Scientist: The target is a Knr4/Smi1-like domain-containing protein from Pseudomonas.

Target sequence: MLPYLIESAPSLSAADINRFEQALDVGFPQAFRDFYLATNGGYIDDALNGNDLLLAGFVPIKHGRVPMEQAYRELVEDAPALAGKMPFAFDEGGNYFLLSLDGPDHGKIGLWIMDTEHYHEVAHDFSAFLDRLAG

Starting minibinder: SLEEAEARYEELLEIGDSLTEEELDERAHGLVEYLVSIEVESEEEKMEKIRLIQLVLAARRRMRERIRRR

Folding the sequences together gives this model.
Amino acid sequence: MLPYLIESAPSLSAADINRFEQALDVGFPQAFRDFYLATNGGYIDDALNGNDLLLAGFVPIKHGRVPMEQAYRELVEDAPALAGKMPFAFDEGGNYFLLSLDGPDHGKIGLWIMDTEHYHEVAHDFSAFLDRLAG
Amino acid sequence: SLEEAEARYEELLEIGDSLTEEELDERAHGLVEYLVSIEVESEEEKMEKIRLIQLVLAARRRMRERIRRR
Repeated sequence: MLPYLIESAPSLSAADINRFEQALDVGFPQAFRDFYLATNGGYIDDALNGNDLLLAGFVPIKHGRVPMEQAYRELVEDAPALAGKMPFAFDEGGNYFLLSLDGPDHGKIGLWIMDTEHYHEVAHDFSAFLDRLAG
Repeated sequence: SLEEAEARYEELLEIGDSLTEEELDERAHGLVEYLVSIEVESEEEKMEKIRLIQLVLAARRRMRERIRRR
């Protein structure tokens, strides 16, 4: 069920995730919180051979060269309409998987293709997203 | 059709390293636009379309890196 990740960032506490939620005034789905508490980001060793989503990795919270907080800020600077959509993972081409955190779409996962500025829903929630990864 | 798009992706894999950066970007963009235009009826076809878009963009990124290193 959970993907095997390499080079995961240092572990998070529940308080770390709470602070991130508070800073952005958002609420992460419980499955998302549980995943990040278990493993804070990292890479899939062989993304091209290993999954239907071509997912290459998950963005860490708090830690790393480009933590999720920074990735979100940069995403919204480039595309303000994406405010409220959290870039938590990326594919082999550098496109972001986004978790919707506001409005009627809360919890849905989409793939943002920056080159064409198209958003494609790929899962109705985070648990479904992880099931798609397992293949 | 997705079959035509797959064939164009395979061609890109065969010749992409021999293209200029501009030619590579033009072909990849055109193929992604073609893929976006394809209407699909099933969830399986939708996911296949998205995967092929991802593959095209992943190939472009790798080929651009190789071209730039030359």

Colleague: Every structure and binding effect here is computed, not measured.

Scientist: What does the binder mutation p.Glu33Leu do?

Colleague: Glu33, in helix 2, just brushes target Thr116. The variant is predicted to bind far worse, and no reliable pose emerges. So faint a contact doesn't explain the loss.

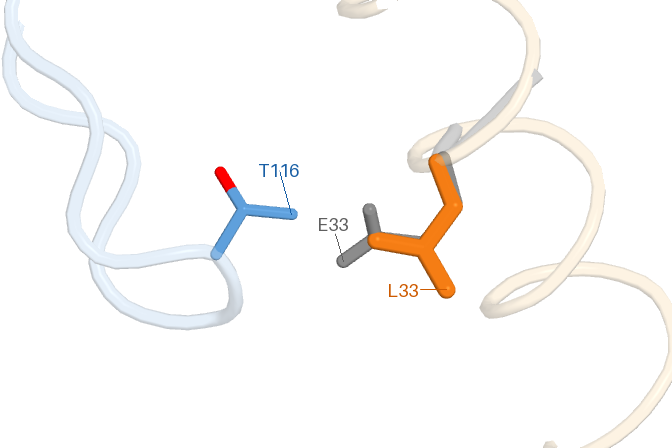
p.Glu33Leu overlaid on the earlier pose, with the old side chain gray, the new one orange and target Thr116 blue. Only one of the repeated predictions is pictured each time, with dashes for its possible hydrogen bonds; the text counts only contacts that most of the models share.

Scientist: And p.Ile50Arg, in helix 3?

Colleague: Ile50 rests against target His120. The mutation is computed to be highly unfavorable, leaving the binder's placement uncertain. A long, charged side chain probably cannot reproduce isoleucine's compact hydrophobic fit.

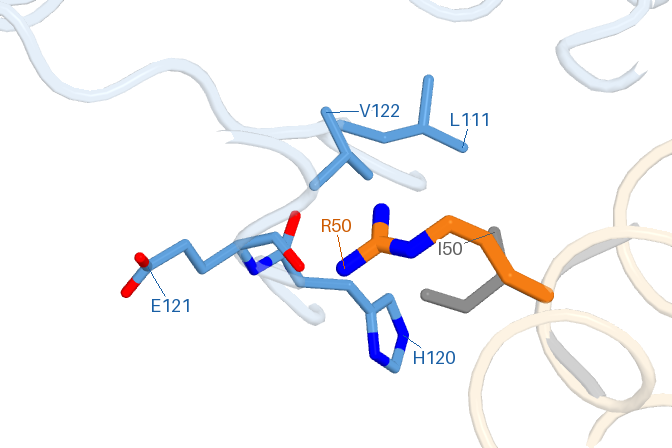
p.Ile50Arg on the earlier pose, with target Leu111, His120 and Val122.

Scientist: What about p.Arg51Pro?

Colleague: Arg51, in helix 3, hydrogen-bonds to the backbone of target Asn51 and Asp52 and lies against target Leu54. Proline is expected to reduce affinity, and gives no dependable pose. It cannot donate those bonds and may also distort the helix.

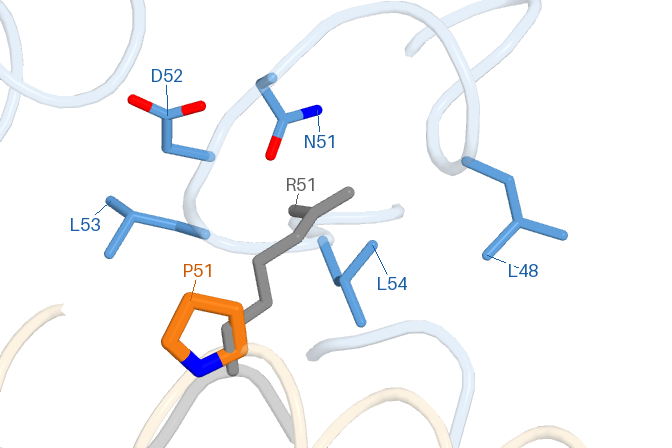
p.Arg51Pro on the earlier pose, with target Asn51, Asp52 and Leu54.

Scientist: How does p.Leu57Pro fare?

Colleague: Leu57, midway along helix 3, sits against target Ile113. By the model, this variant is much less likely to bind. No convincing complex forms, plausibly because proline sacrifices leucine's packing and interrupts the helix's backbone hydrogen bonds.

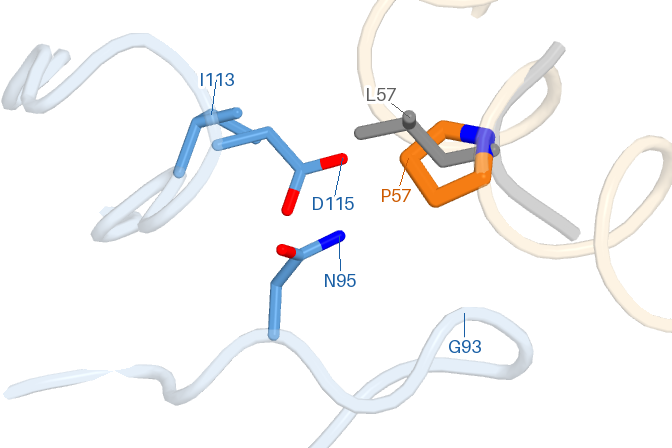
p.Leu57Pro on the earlier pose, with target Asn95, Ile113 and Asp115.

Scientist: What happens with p.Arg62Val?

Colleague: Arg62, late in helix 3, grazes target Leu48. The mutation is predicted to be neutral, so it isn't kept. Valine makes no lasting target contact, suggesting that this position contributes little.

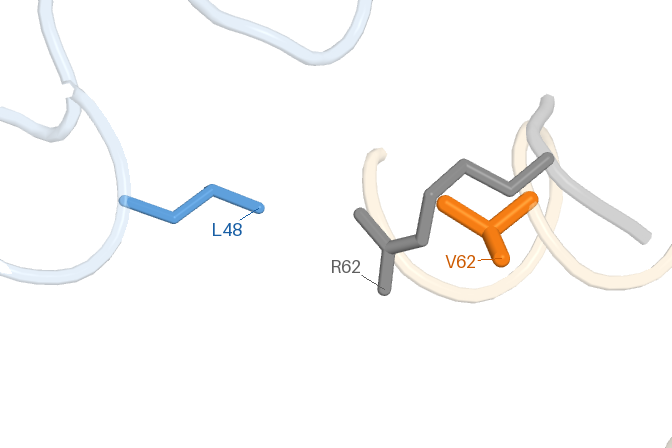
p.Arg62Val, shown with target Leu48.

Scientist: And p.Ile50Ser?

Colleague: This replaces the isoleucine lying on target His120, and is predicted to be strongly deleterious. The binder has no trustworthy pose. Small, polar serine and large, charged arginine probably share a shortcoming: neither supplies isoleucine's hydrophobic shape.

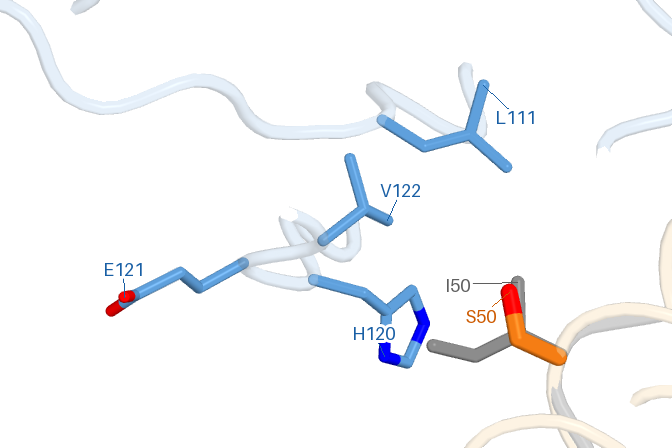
p.Ile50Ser on the earlier pose, with target Leu111, His120 and Val122.

Scientist: What does p.Gln54Phe do?

Colleague: Binder Gln54, in helix 3, hydrogen-bonds to the target's Asp91 and Leu53 backbone, while nestling against its Leu54 and Leu111. Phenylalanine is expected to reduce affinity sharply. The pose becomes uncertain, presumably because the bulky ring cannot serve either polar partner.

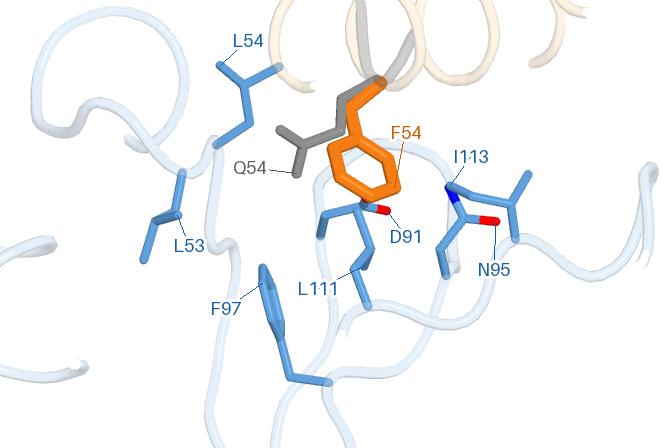
p.Gln54Phe on the earlier pose, with target Leu53, Leu54, Asp91 and Leu111.

Scientist: How about p.Arg51Ala?

Colleague: Arg51 bonds to the target backbone at Asn51 and Asp52. The variant is predicted to bind worse, and cannot be placed reliably. Alanine suits helices, so losing arginine's contacts, more than helix distortion, may explain the proline result too.

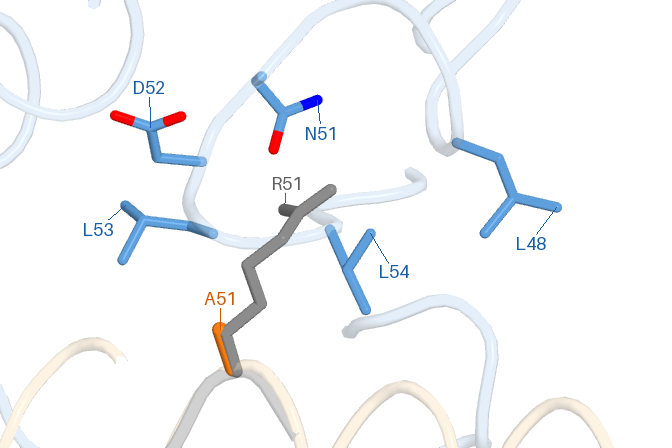
p.Arg51Ala on the earlier pose, with target Asn51, Asp52 and Leu54.

Scientist: And p.Arg61Val?

Colleague: Arg61, in helix 3, leans on Gly93 in a target loop. This variant is predicted to bind far better and becomes the working design. Valine meets the same glycine, so the contacts alone don't explain the gain. Glycine leaves the loop's backbone exposed, and a compact nonpolar group may cover it without the cost of immobilizing a flexible arginine.

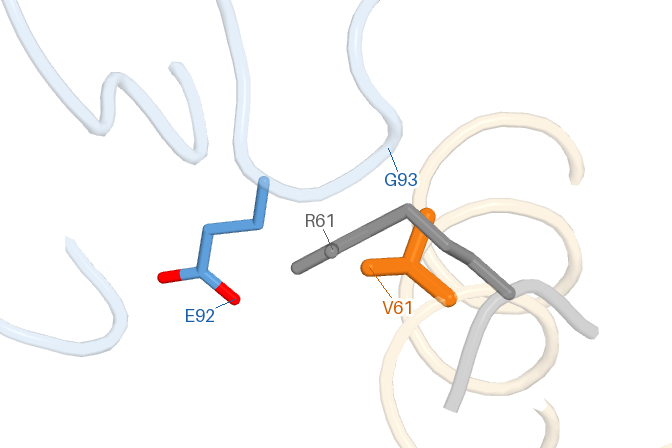
p.Arg61Val, shown with target Glu92 and Gly93.

Scientist: With Val61 in place, what does p.Leu57Pro do?

Colleague: Leu57 now only skims target Gly93, Asn95, Ile113 and Asp115. Proline is computed to be very unfavorable, and no credible pose results. With such light contacts, disruption of the binding helix is a likely cause.

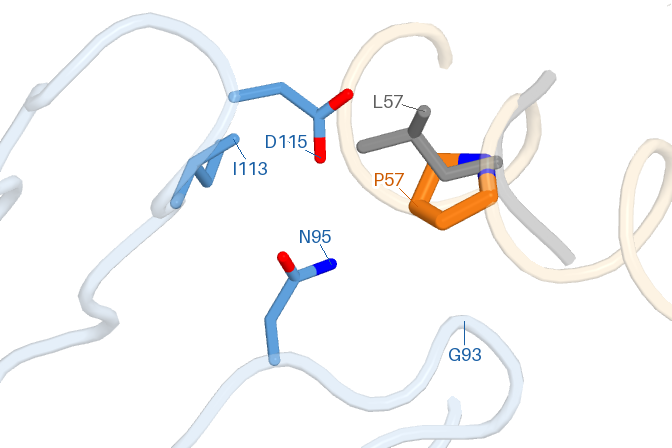
p.Leu57Pro on the earlier pose, with target Gly93, Asn95, Ile113 and Asp115.

Scientist: What about p.Ala58His?

Colleague: Ala58, in helix 3, tucks against Glu92 in a target loop. Histidine makes the design far less likely to bind, by the model. Its placement is unresolved, perhaps because a ring cannot fit where a methyl group does.

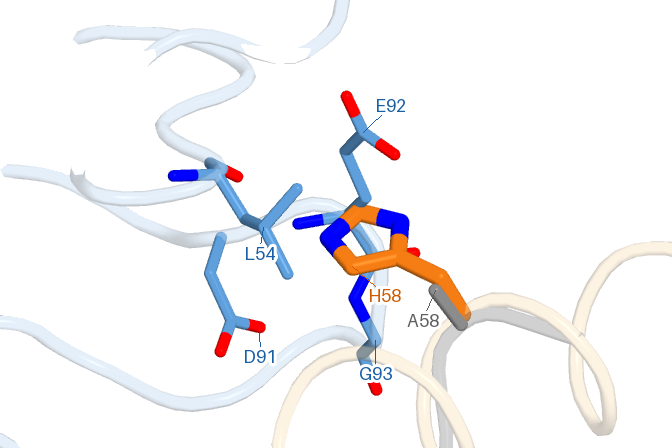
p.Ala58His on the earlier pose, with target Asp91, Glu92 and Gly93.

Scientist: How does p.Val61Ser compare?

Colleague: Val61 covers target Gly93, and replacing it is predicted to be deleterious. Serine only brushes target Glu92 and Gly93, although binder Met47 gains packing against target Val122. Being shorter than arginine seems insufficient; valine's nonpolar surface probably matters too.

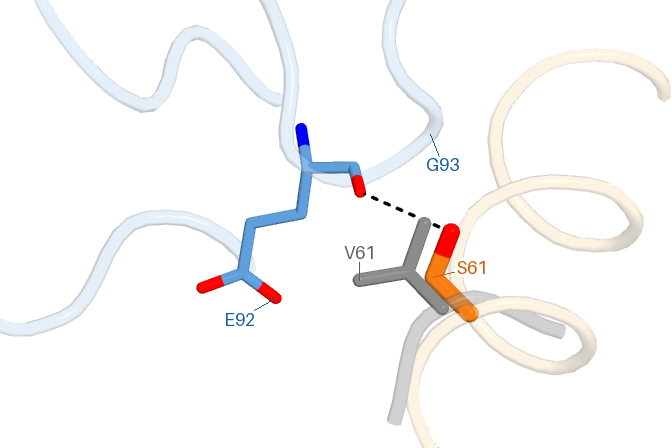
p.Val61Ser, shown with target Glu92 and Gly93.

Scientist: And p.Arg60Lys?

Colleague: Arg60, in helix 3, forms a salt bridge with target Asp115. The mutation is expected to reduce affinity. Lysine keeps the charge but scarcely reaches the aspartate, suggesting that the bridge needs arginine's length and broad guanidinium group.

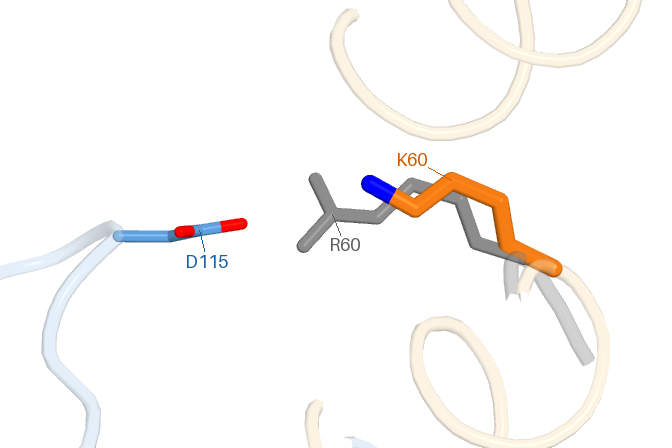
p.Arg60Lys, shown with target Asp115.

Scientist: What happens with p.Arg51Ile?

Colleague: Arg51 still bonds to the target's Asn51 and Asp52 backbone and contacts its Leu54. The change is computed to be unfavorable. Isoleucine merely grazes target Asp52 and Leu54. Like proline and alanine, it lacks side-chain hydrogen-bond donors, which this loop appears to want.

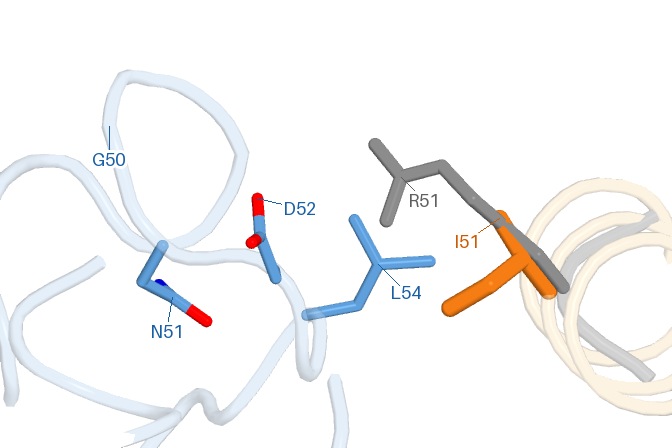
p.Arg51Ile, shown with target Asn51, Asp52 and Leu54.

Scientist: How about p.Met47Ser?

Colleague: In the working design, Met47, early in helix 3, makes only glancing contact with target Arg132. The variant is predicted to bind much worse and lacks a reliable pose. That contact doesn't account for it, though lost hydrophobic bulk may contribute.

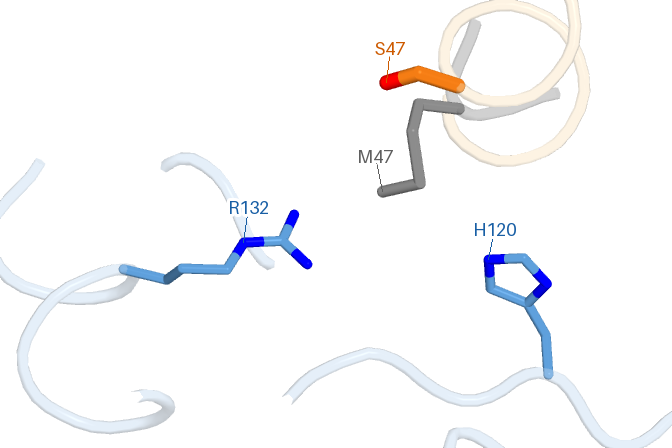
p.Met47Ser on the earlier pose, with target His120 and Arg132.

Scientist: And p.Ile50Ser in this working design?

Colleague: Ile50 still presses on target His120. Serine is expected to reduce affinity greatly, again leaving no clear pose. Binder Val61 apparently cannot compensate for the missing packing.

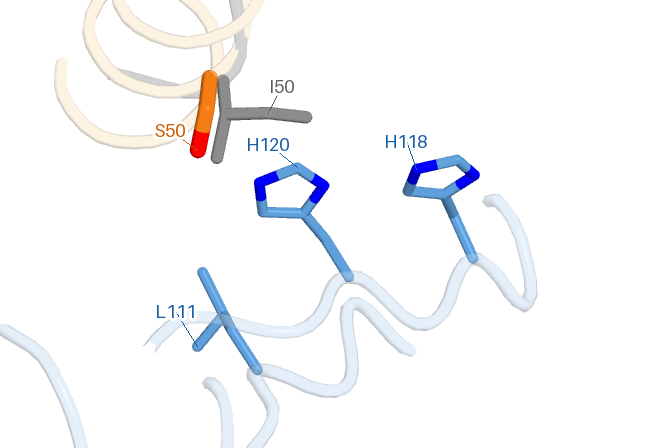
p.Ile50Ser on the earlier pose, with target Leu111, His118 and His120.

Scientist: What does p.Gln54Met do?

Colleague: Binder Gln54 bonds to the target's Leu53 backbone and Asp91, alongside its Leu54 and Leu111. Methionine is predicted to be severely deleterious, with no dependable complex. It is close to glutamine in size, so lost hydrogen bonds explain this and the phenylalanine result more plausibly than crowding does.

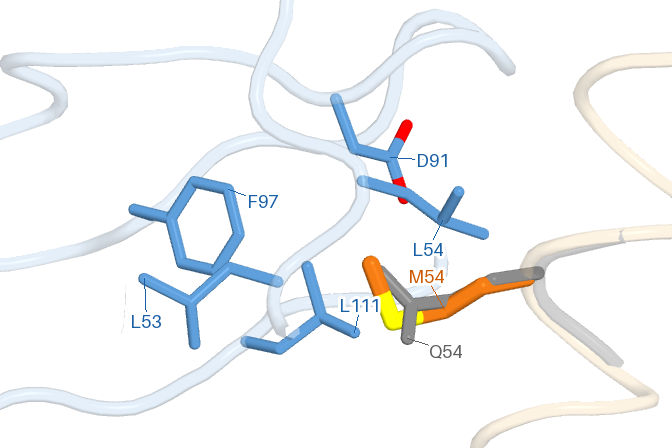
p.Gln54Met on the earlier pose, with target Leu53, Leu54, Asp91 and Leu111.

Scientist: How does p.Leu57Arg fare?

Colleague: Leu57 lightly touches target Gly93, Asn95, Ile113 and Asp115. By the model, the variant is much less likely to bind. It adopts a different pose, where arginine bonds to the target's Gly93 backbone, lies against its Gly94 and Met114, and forms a salt bridge with its Asp115. These new contacts may come at the expense of the overall fit.

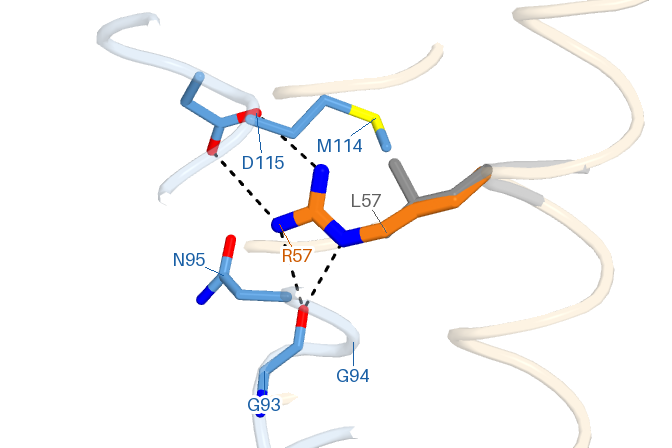
p.Leu57Arg, with the old binder overlaid on the new pose, beside target Gly93, Gly94, Met114 and Asp115.

Scientist: And p.Val36Glu?

Colleague: Val36, in helix 2, rests on target Thr116. The mutation is expected to enhance affinity and joins the working design. Glutamate hydrogen-bonds to target Thr116 and His120 and lies against Thr116 and His118, so its reach and carboxylate probably suit this polar patch. Other gains may help: binder Glu43 forms a salt bridge with target Arg132, binder Lys46 regains a bond to the target's Glu121 backbone, and binder Met47 meets target Val122.

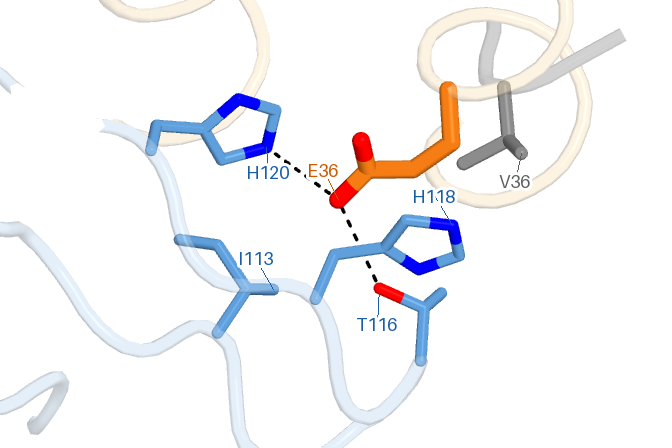
p.Val36Glu, shown with target Thr116, His118 and His120.

Scientist: Which design is best overall?

Colleague: It is p.Val36Glu + p.Arg61Val, which is predicted to bind far better than the start and has a confidently modelled interface.

Final sequence: SLEEAEARYEELLEIGDSLTEEELDERAHGLVEYLESIEVESEEEKMEKIRLIQLVLAARVRMRERIRRR

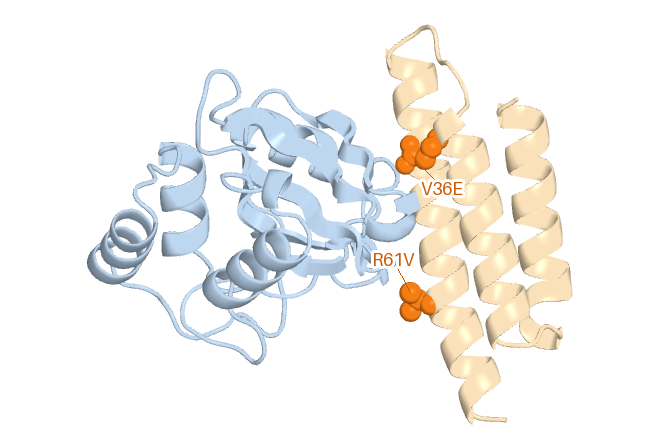
The final complex, with the target pale blue, the binder pale orange and the p.Val36Glu + p.Arg61Val side chains as orange spheres.

Scientist: What does this target want from a binder?

Colleague: The predictions favor an unbroken helix 3 carrying specific polar groups: Gln54 for the target's Asp91 and Leu53 backbone, Arg51 for its Asn51 and Asp52 backbone, and Arg60 for its Asp115. Around these they favor nonpolar side chains of the right size: Met47 by target Val122 and Arg132, Ile50 on target His120, little Ala58 against target Glu92, and compact Val61 over target Gly93, with leucine retained at binder position 57. On helix 2, they favor keeping Glu33 and offering Glu36 to the target's threonine and histidines.

They argue against proline in helix 3, bulk at binder position 58, arginine at 57, polar replacements at 47, 50 or 61, and nonpolar ones at 51 or 54. Even similar size or charge, as with methionine at 54 or lysine at 60, is predicted to be no substitute for the right hydrogen-bonding group.